# Fitting a Small Helical Binder to a Receiver Domain

How does a small protein hold a surface that is greasy in one spot and charged in the next? The target is a response regulator receiver domain protein (CheY) from *Rhodospirillum rubrum*. The patch in question offers oily side chains (Ile21, Val25, Trp29, Leu116) interleaved with acids (Glu24, Asp33, Asp115) and bases (Arg28, Lys112, Lys117). A binder must bury the first kind and pair charges with the second, often with neighbouring residues.

The structures here are computed, and every effect on binding is a computer's prediction, not a laboratory result.

Target sequence: MTDTVNDQQSDLVLIVGENPITREVLSRWLSADGWMVIATDSGPKALTQAAERRPGVMLVDLDQPEAEGDETFARLRQIPAYAPRLLALLSHAPPARRQALRQVGVLGVFVKPIDLKSVSAFLGAPDGQESCR

Starting binder, a 94-residue minibinder: SEYLEELLQFLTPKEQKLLKRMYKEVMEDPEKRAKYNSERRKIEEEHEGEEGFTEEYIFLRALADVPGDKFFSDKKEMFQFILKVFEKKAAKNN

Structure prediction before any mutation:
Amino acid sequence: MTDTVNDQQSDLVLIVGENPITREVLSRWLSADGWMVIATDSGPKALTQAAERRPGVMLVDLDQPEAEGDETFARLRQIPAYAPRLLALLSHAPPARRQALRQVGVLGVFVKPIDLKSVSAFLGAPDGQESCR
Amino acid sequence: SEYLEELLQFLTPKEQKLLKRMYKEVMEDPEKRAKYNSERRKIEEEHEGEEGFTEEYIFLRALADVPGDKFFSDKKEMFQFILKVFEKKAAKNN
């Protein structure tokens, strides 16, 4: 009966990207929607935080060298019993790139300039949000 | 105004018109200009010692918040505009 316990934090988003303004604005937007948000500018730190905090959502900016999407997403699969909702941000997403990202498990691709409402609509409301008003 | 001119170069004519209108409204009203200065100081303190939060960012953040809902229907739309400006700036500087 008690198989793998899914201890992912479904209301936690990890933002990965080197642009501090992008991290700040995304954090403010998603926090206003009720998400808990952590952010980092490093792929290696992102993998460490994914293993330790197990965010239910990862939002990765692929225009930065350290956040190379295919490698980062592939290494996420090595984390035991962890299956976050993976989203990618990038400046250019031709069909071949989109297909490659889907093959490594990316559920959503958002092309810059980012439409934040589209990100929110894709994510929906965070699980376990109970606050009134 | 140095920050205004810096940002205008990355914007479409429609976006430039919006930014110029916000600037005029805030800076030509002494009460709103005082709110801008206060908001600017809060944002500067918030990011003190942090890298990457340029004077242009602090300028736009403070400027856009002062008019309330006159130019944006809610704070989410305000942040959407801010993000678009700085994503365009980053693209031009690459």

In the starting model, the binder's helix 5 lies along the site from Lys76 to Glu87, while helices 3 and 4 and the loop between them cover the target's Pro20 to Arg28. Each design below alters the current lead, which is replaced only when a design is predicted to do better.

## 1. Phe79Ile + Gln80Glu

Both residues sit on the binder's helix 5. Phe79 packs against the target's Val25, Arg28 and Trp29. Gln80 lies on Leu116 and hydrogen-bonds to the backbone of Ile114 and Leu116. If the binder carried Phe79Ile + Gln80Glu, would its binding to the target get stronger?

No, it is predicted to weaken, so the starting binder remains the lead. Ile79 loses Val25, while Glu80 gains a salt bridge with Lys117 but sits near the like-charged Asp115. Losing the aromatic ring may cost more than the new charge pair returns, though the two changes are not separated.

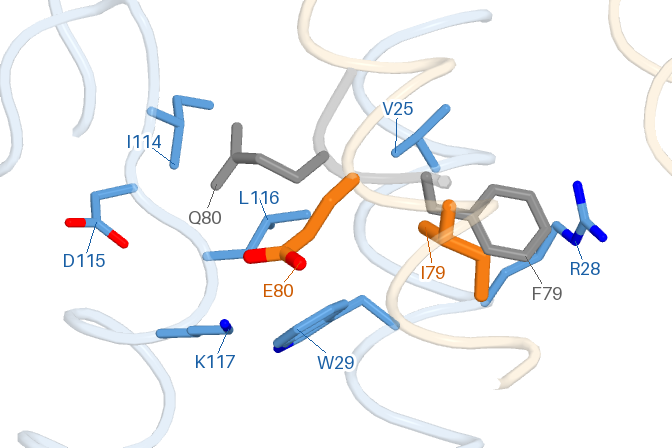
Close-up of Phe79Ile and Gln80Glu with the target's Val25, Arg28, Trp29, Ile114, Asp115, Leu116 and Lys117; old side chains are gray, new ones orange and target residues blue. Each close-up shows one of several predicted models, with close polar atoms joined by dashes; the discussion ignores those that don't recur across predictions.

## 2. Arg41Lys + Glu87Gln

Arg41, on helix 3, has no steady contact with the target. Glu87, near the end of helix 5, packs on Lys112, Pro113 and Ile114 and hydrogen-bonds to Ile114's backbone. Does the Arg41Lys + Glu87Gln substitution tend to improve or spoil binding to the target?

It tends to improve it, by prediction, and both changes are carried forward. Gln87 keeps the hydrogen bond and its packing on Lys112 and Pro113, but no longer packs on Ile114. Lys41 still touches nothing steadily. The contacts do not explain the gain.

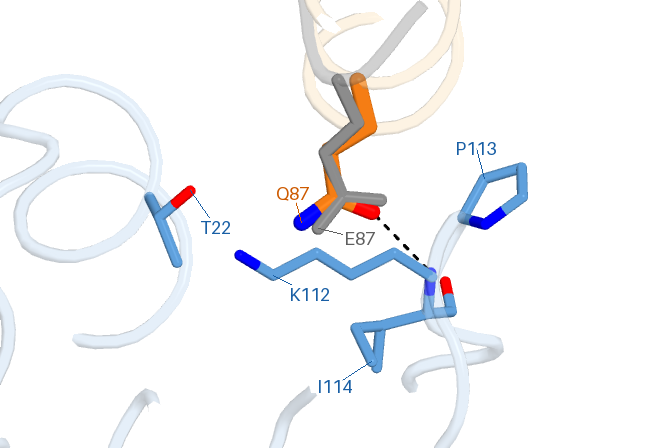
Close-up of Glu87Gln with the target's Thr22, Lys112, Pro113 and Ile114.

## 3. His47Trp + Phe53Val

His47, on helix 3, packs on the target's Glu24. Phe53, in the loop that follows, covers Pro20, Ile21 and Glu24. Would His47Trp + Phe53Val likely compromise the hold of the binder on the target?

Yes, the predicted hold is weaker, and the lead stands. Trp47 still packs on Glu24, but Val53 reaches only Pro20. The smaller side chain probably covers too little of the surface, although Trp47 could share the blame.

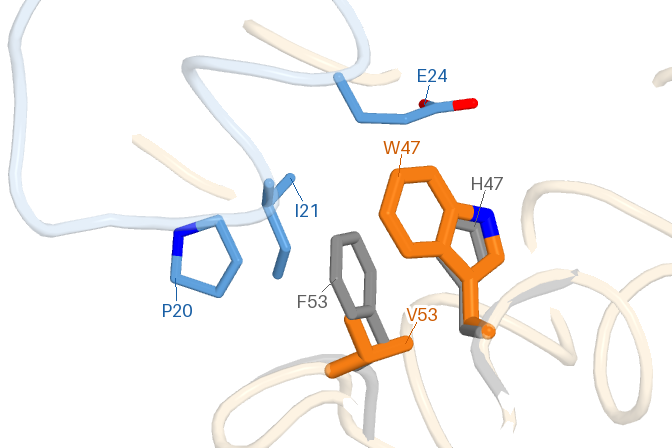
Close-up of His47Trp and Phe53Val with the target's Pro20, Ile21 and Glu24.

## 4. Tyr57Ile + Lys76Asn

Tyr57, on helix 4, packs on Ile21. Lys76, at the start of helix 5, lies against Trp29 and Ala32 and forms a salt bridge with Asp33. With respect to the target, does the Tyr57Ile + Lys76Asn design bind more tightly than the current lead?

No; predicted binding is far weaker, and neither change is kept. The model finds no reliable placement for this binder, so there are no new contacts to read. One likely factor is that neutral Asn76 cannot pair with Asp33 as a lysine does.

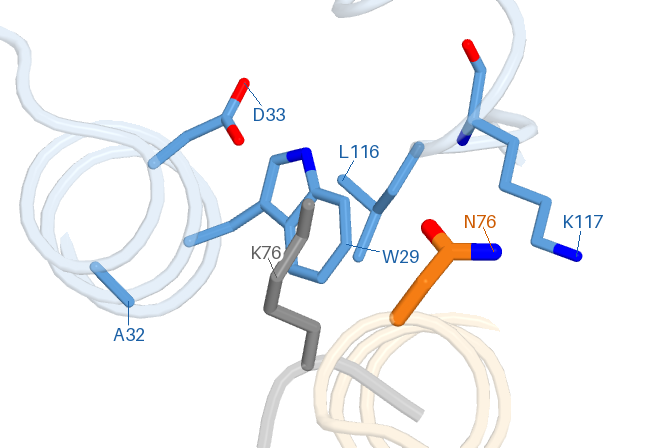
Close-up of Lys76Asn with the target's Trp29, Ala32, Asp33, Leu116 and Lys117.

## 5. Phe53Val + Gln80Asp

Phe53 covers Pro20, Ile21 and Glu24. Gln80 packs on Leu116 and hydrogen-bonds to the backbone of Ile114 and Leu116. How is binding affected by Phe53Val + Gln80Asp?

Negatively, and by a large margin in the prediction; the lead is unchanged. Again the model cannot place the binder dependably. Val53 is smaller than phenylalanine and Asp80 is shorter than glutamine, so lost reach is a plausible cause, but the pair cannot be untangled.

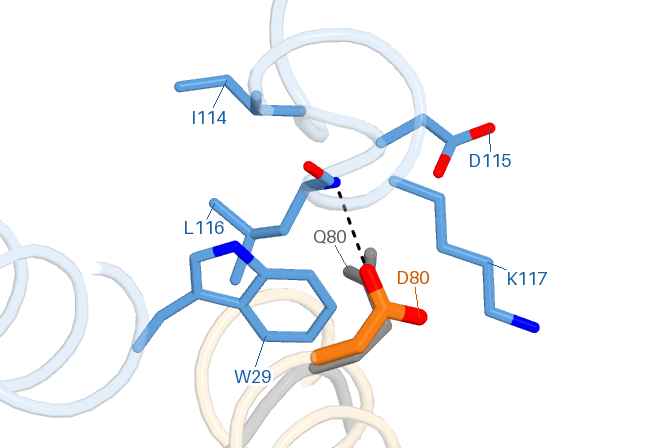
Close-up of Gln80Asp with the target's Trp29, Ile114, Asp115, Leu116 and Lys117.

## 6. Phe53Glu + Gln80Arg

The same two positions are altered, starting from the same contacts: Phe53 on Pro20, Ile21 and Glu24, and Gln80 on Leu116 and the nearby backbone. If the binder carried Phe53Glu + Gln80Arg, would its binding to the target get stronger?

No, it is predicted to become much weaker, and the lead holds its place. Glu53 makes only slight contact with Ile21. Arg80 packs on Trp29, Leu116 and Lys117, but its positive charge is close to that of Lys117. Charge replacing an oily ring, and repulsion at position 80, may both contribute.

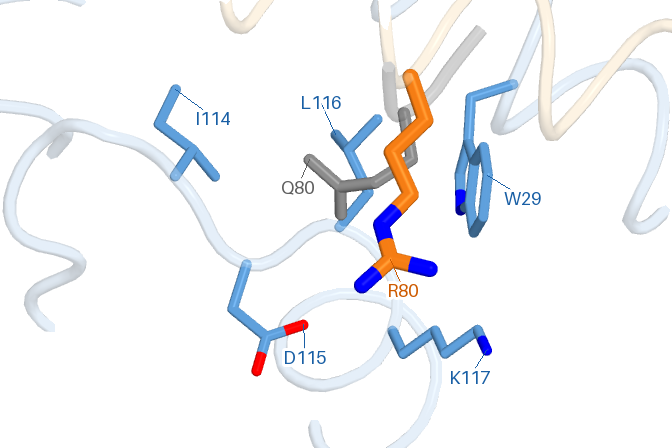
Close-up of Gln80Arg with the target's Trp29, Ile114, Asp115, Leu116 and Lys117.

## 7. Asp65Glu + Ala90Glu

Neither Asp65, on helix 4, nor Ala90, near the end of helix 5, has a steady contact with the target. Does the Asp65Glu + Ala90Glu substitution tend to improve or spoil binding to the target?

The prediction is that it improves it, so both changes join the lead. Glu90 forms a salt bridge with Lys112, while Glu65 still touches nothing steadily. The new pairing of opposite charges is the likelier source of the gain, though Glu65 was not tested alone.

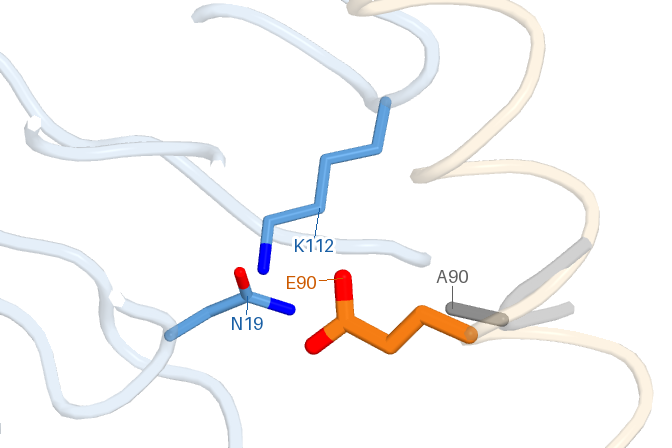
Close-up of Ala90Glu with the target's Asn19 and Lys112.

## 8. Gln80Leu + Lys88Ala

Gln80 packs on Leu116 and hydrogen-bonds to the backbone there and at Ile114. Lys88, further along helix 5, packs on Pro113. Would Gln80Leu + Lys88Ala likely compromise the hold of the binder on the target?

Yes, severely, according to the prediction, and the lead does not move. Leu80 still packs on Leu116 but cannot make the hydrogen bonds, and Ala88 leaves Pro113 untouched. Lost polarity and lost reach both fit the result.

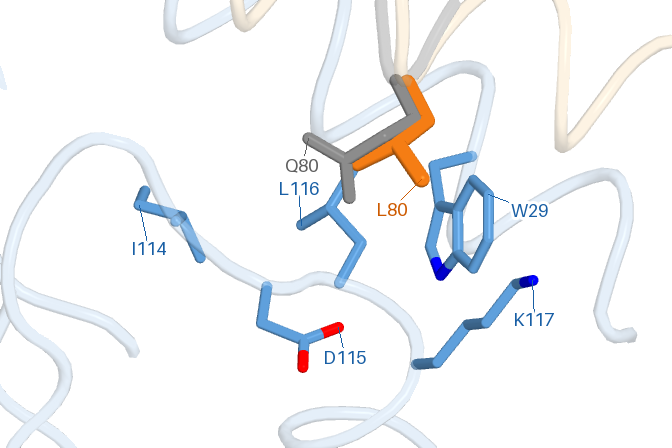
Close-up of Gln80Leu with the target's Trp29, Ile114, Asp115, Leu116 and Lys117.

## 9. Arg61Met + Gln80Glu

Arg61, on helix 4, pairs with the target's Glu24 but sits close to the like-charged Arg28. Gln80 has its usual packing and hydrogen bonds around Leu116. With respect to the target, does the Arg61Met + Gln80Glu design bind more tightly than the current lead?

Yes, tighter binding is predicted, and this design becomes the lead. Met61 packs on Arg28 without adding a positive charge. Glu80 keeps Leu116 and forms a salt bridge with Lys117, despite lying near Asp115. Relief of repulsion and a new charge pair could each help; their shares are unknown.

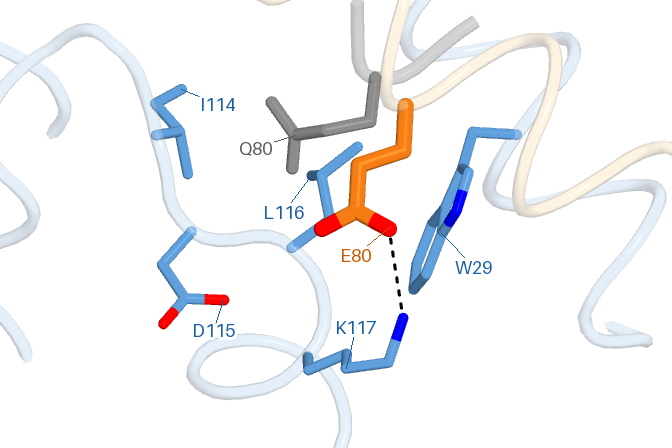
Close-up of Gln80Glu with the target's Trp29, Ile114, Asp115, Leu116 and Lys117.

## 10. Tyr57Phe + Phe79Tyr

Tyr57 packs on Ile21 and Val25. Phe79 packs on Val25, Arg28 and Trp29. The change moves a hydroxyl group off one ring and onto another. How is binding affected by Tyr57Phe + Phe79Tyr?

Negatively, in the prediction, so the lead stays as it was. Phe57 keeps its neighbours and adds Glu24, but Tyr79 loses Val25. A polar hydroxyl may suit this oily pocket poorly, though the effect of Phe57 is mixed in.

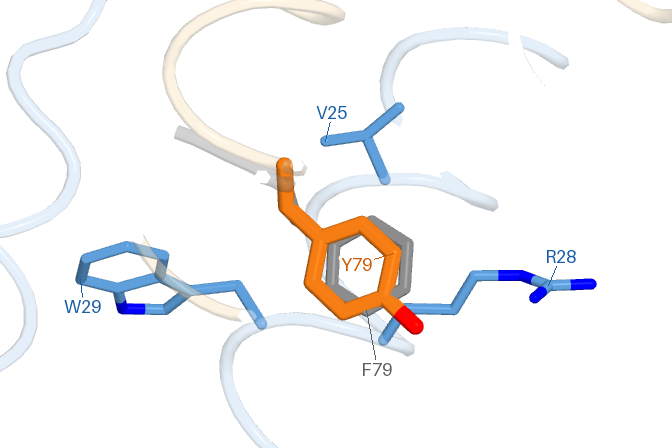
Close-up of Phe79Tyr with the target's Val25, Arg28 and Trp29.

## 11. Met61Phe + Gln87Thr

Met61 packs on Arg28. Gln87 packs on Lys112, Pro113 and Ile114 and hydrogen-bonds to Ile114's backbone. If the binder carried Met61Phe + Gln87Thr, would its binding to the target get stronger?

No, it is expected to be far weaker, and both changes are dropped. The model offers no trustworthy placement, so the contacts cannot say why. Thr87 is shorter than glutamine and may not reach as far, but Phe61 may matter too.

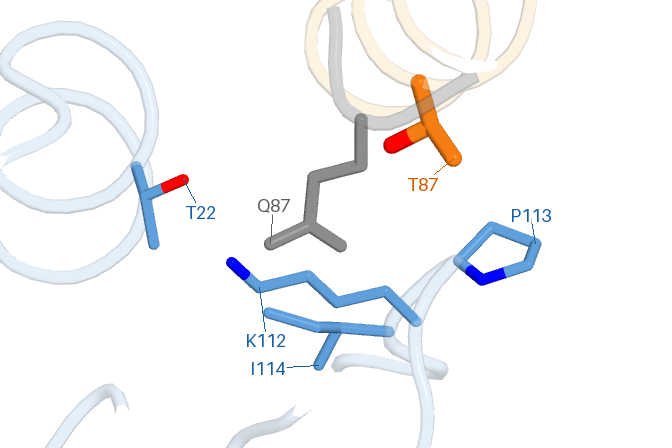
Close-up of Gln87Thr with the target's Thr22, Lys112, Pro113 and Ile114.

## 12. Glu46Lys + Thr54Ile

Glu46, on helix 3, forms a salt bridge with Arg28. Thr54, in the loop, only grazes Ile21. Does the Glu46Lys + Thr54Ile substitution tend to improve or spoil binding to the target?

It tends to spoil it, by prediction, leaving the lead in place. Lys46 now pairs with Glu24 but sits near Arg28, and Ile54 packs on Ile21. The extra oily contact does not make up the difference; like charges at Arg28 are a probable cost.

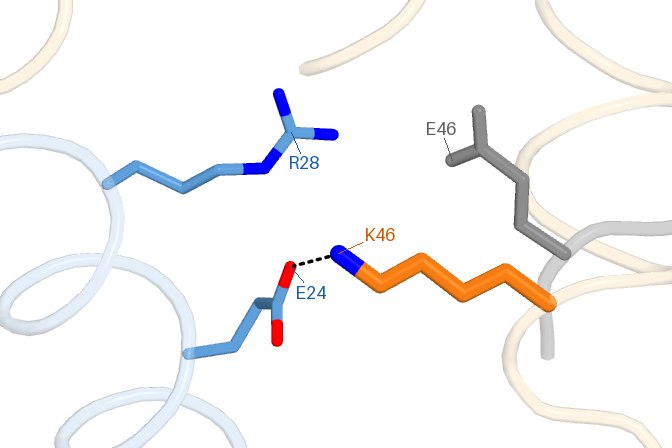
Close-up of Glu46Lys with the target's Glu24 and Arg28.

## 13. Phe53Met + Lys76Leu

Phe53 covers Pro20, Ile21 and Glu24. Lys76 packs on Trp29, Ala32 and Asp33, with a salt bridge to Asp33 and a hydrogen bond from its backbone to Trp29. Would Phe53Met + Lys76Leu likely compromise the hold of the binder on the target?

Yes, the predicted loss is large, and the lead survives. Met53 gives up Ile21. Leu76 packs on Trp29, Leu116 and Lys117, but has no charge to offer Asp33, which probably matters.

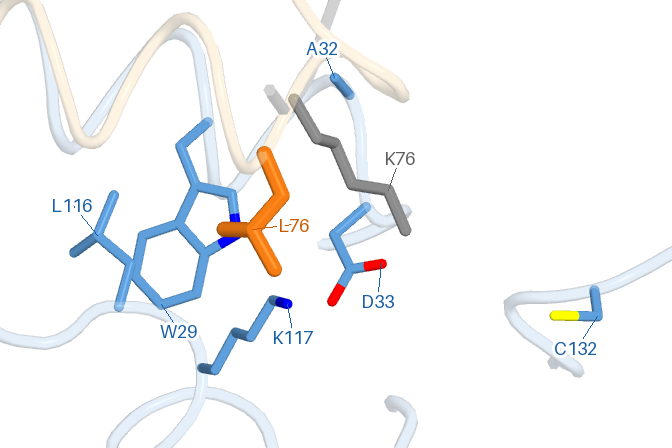
Close-up of Lys76Leu with the target's Trp29, Ala32, Asp33, Leu116, Lys117 and Cys132.

## 14. Arg40Met + Tyr57Phe

Arg40, on helix 3, has no steady contact with the target; Tyr57 packs on Ile21 and Val25. With respect to the target, does the Arg40Met + Tyr57Phe design bind more tightly than the current lead?

No; much weaker binding is predicted, and the lead is kept. Phe57 again packs on Ile21, Glu24 and Val25, yet the binder shifts on the surface, and Phe53 and Lys76 lose contacts. The direct contacts at these two positions do not explain so large a drop.

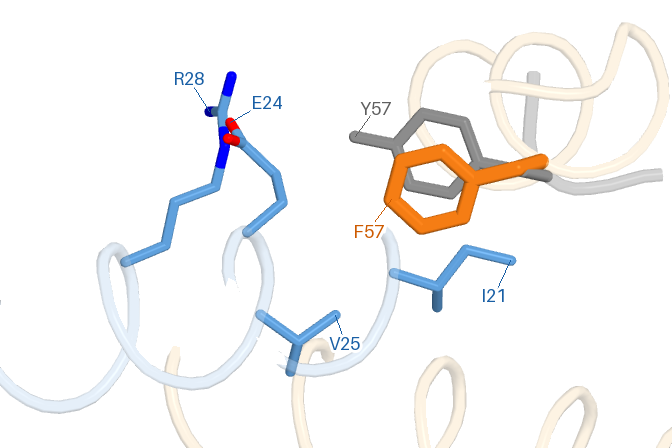
Close-up of Tyr57Phe with the target's Ile21, Glu24, Val25 and Arg28.

## 15. Lys84Leu + Gln87His

Lys84, on helix 5, packs on Pro113. Gln87 packs on Lys112, Pro113 and Ile114 and hydrogen-bonds to Ile114's backbone. How is binding affected by Lys84Leu + Gln87His?

It isn't, really: the prediction is about level, and the lead is not replaced. His87 keeps the packing and exchanges the backbone hydrogen bond for one to Thr22, while Leu84 only skims Pro113. Small gains and losses may cancel.

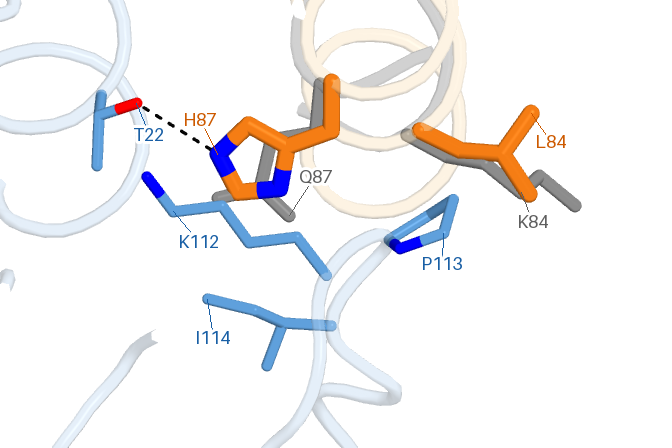
Close-up of Lys84Leu and Gln87His with the target's Thr22, Lys112, Pro113 and Ile114.

## 16. Phe79Met + Glu80Arg

Phe79 packs on Val25, Arg28 and Trp29. Glu80 packs on Leu116 and pairs with Lys117, close to Asp115. If the binder carried Phe79Met + Glu80Arg, would its binding to the target get stronger?

No, it is predicted to weaken greatly, so the lead is unchanged. Met79 loses Trp29. Arg80 pairs with Asp115 instead, but now crowds Lys117 with like charge. A missing ring and that repulsion are both reasonable suspects.

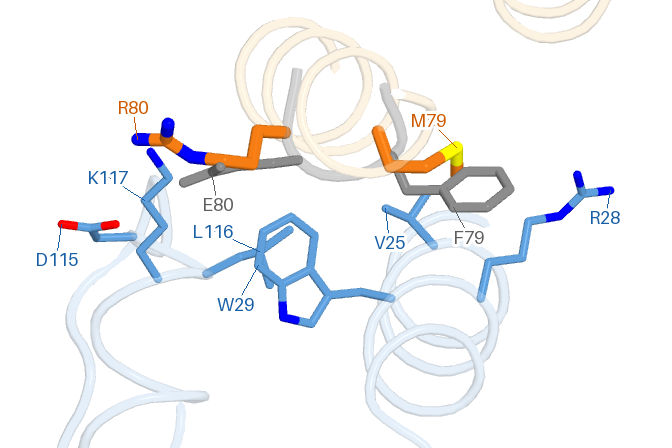
Close-up of Phe79Met and Glu80Arg with the target's Val25, Arg28, Trp29, Asp115, Leu116 and Lys117.

## 17. Glu51Ala + Phe79Trp

Glu51, in the loop, barely meets Pro20. Phe79 packs on Val25, Arg28 and Trp29. Does the Glu51Ala + Phe79Trp substitution tend to improve or spoil binding to the target?

It is predicted to spoil it badly, and the lead remains. Ala51 meets Pro20 as lightly as before. Trp79 packs on Arg28, Trp29 and Ala32 but loses Val25, so the larger ring system may simply fit less well.

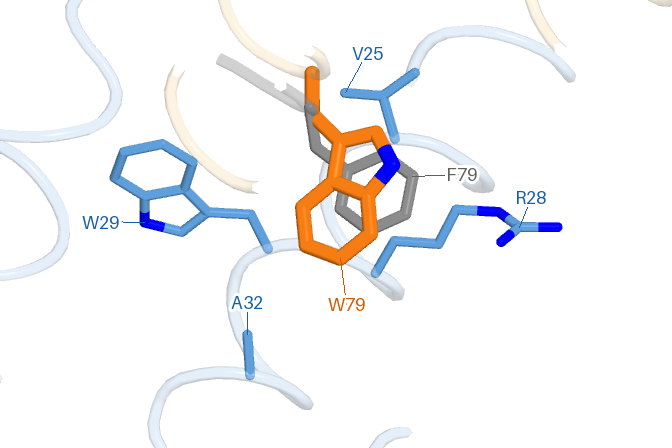
Close-up of Phe79Trp with the target's Val25, Arg28, Trp29 and Ala32.

## The best design and what this target wants

The best design overall is the one from section 9, combining Arg41Lys, Glu87Gln, Asp65Glu, Ala90Glu, Arg61Met and Gln80Glu. Its predicted binding is far stronger than the starting binder's.

Best binder: SEYLEELLQFLTPKEQKLLKRMYKEVMEDPEKRAKYNSERKKIEEEHEGEEGFTEEYIFLMALAEVPGDKFFSDKKEMFEFILKVFQKKEAKNN

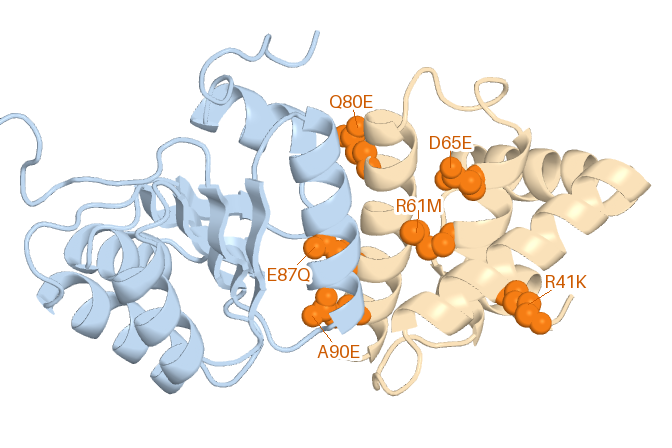
The whole complex, with the target in pale blue, the binder in pale orange and the side chains that differ from the start as orange spheres.

The predictions favor an aromatic core on the binder. Phe79 sits against Val25, Arg28 and Trp29, and every design replacing it, with isoleucine, methionine, tyrosine or tryptophan, fares worse. Phe53 looks similar: valine, glutamate and methionine all accompany losses. Tyr57 is also best left alone, since neither isoleucine nor phenylalanine helps.

Around that core, charge should be matched. Lys76 suits Asp33, and neither asparagine nor leucine stands in for it. Position 80 favors glutamate facing Lys117, provided Phe79 stays; aspartate, leucine and arginine all appear in much weaker designs. Glu46 suits Arg28, and Glu90 suits Lys112. Near Arg28, position 61 seems to favor uncharged methionine over arginine, while phenylalanine appears only in a failed pairing.

At position 87, glutamine does well and histidine appears tolerable, but threonine is doubtful. What to avoid is trimming the aromatic residues, or placing positive charge beside Arg28 or Lys117. Because changes came in pairs, these lessons about single positions remain inferences.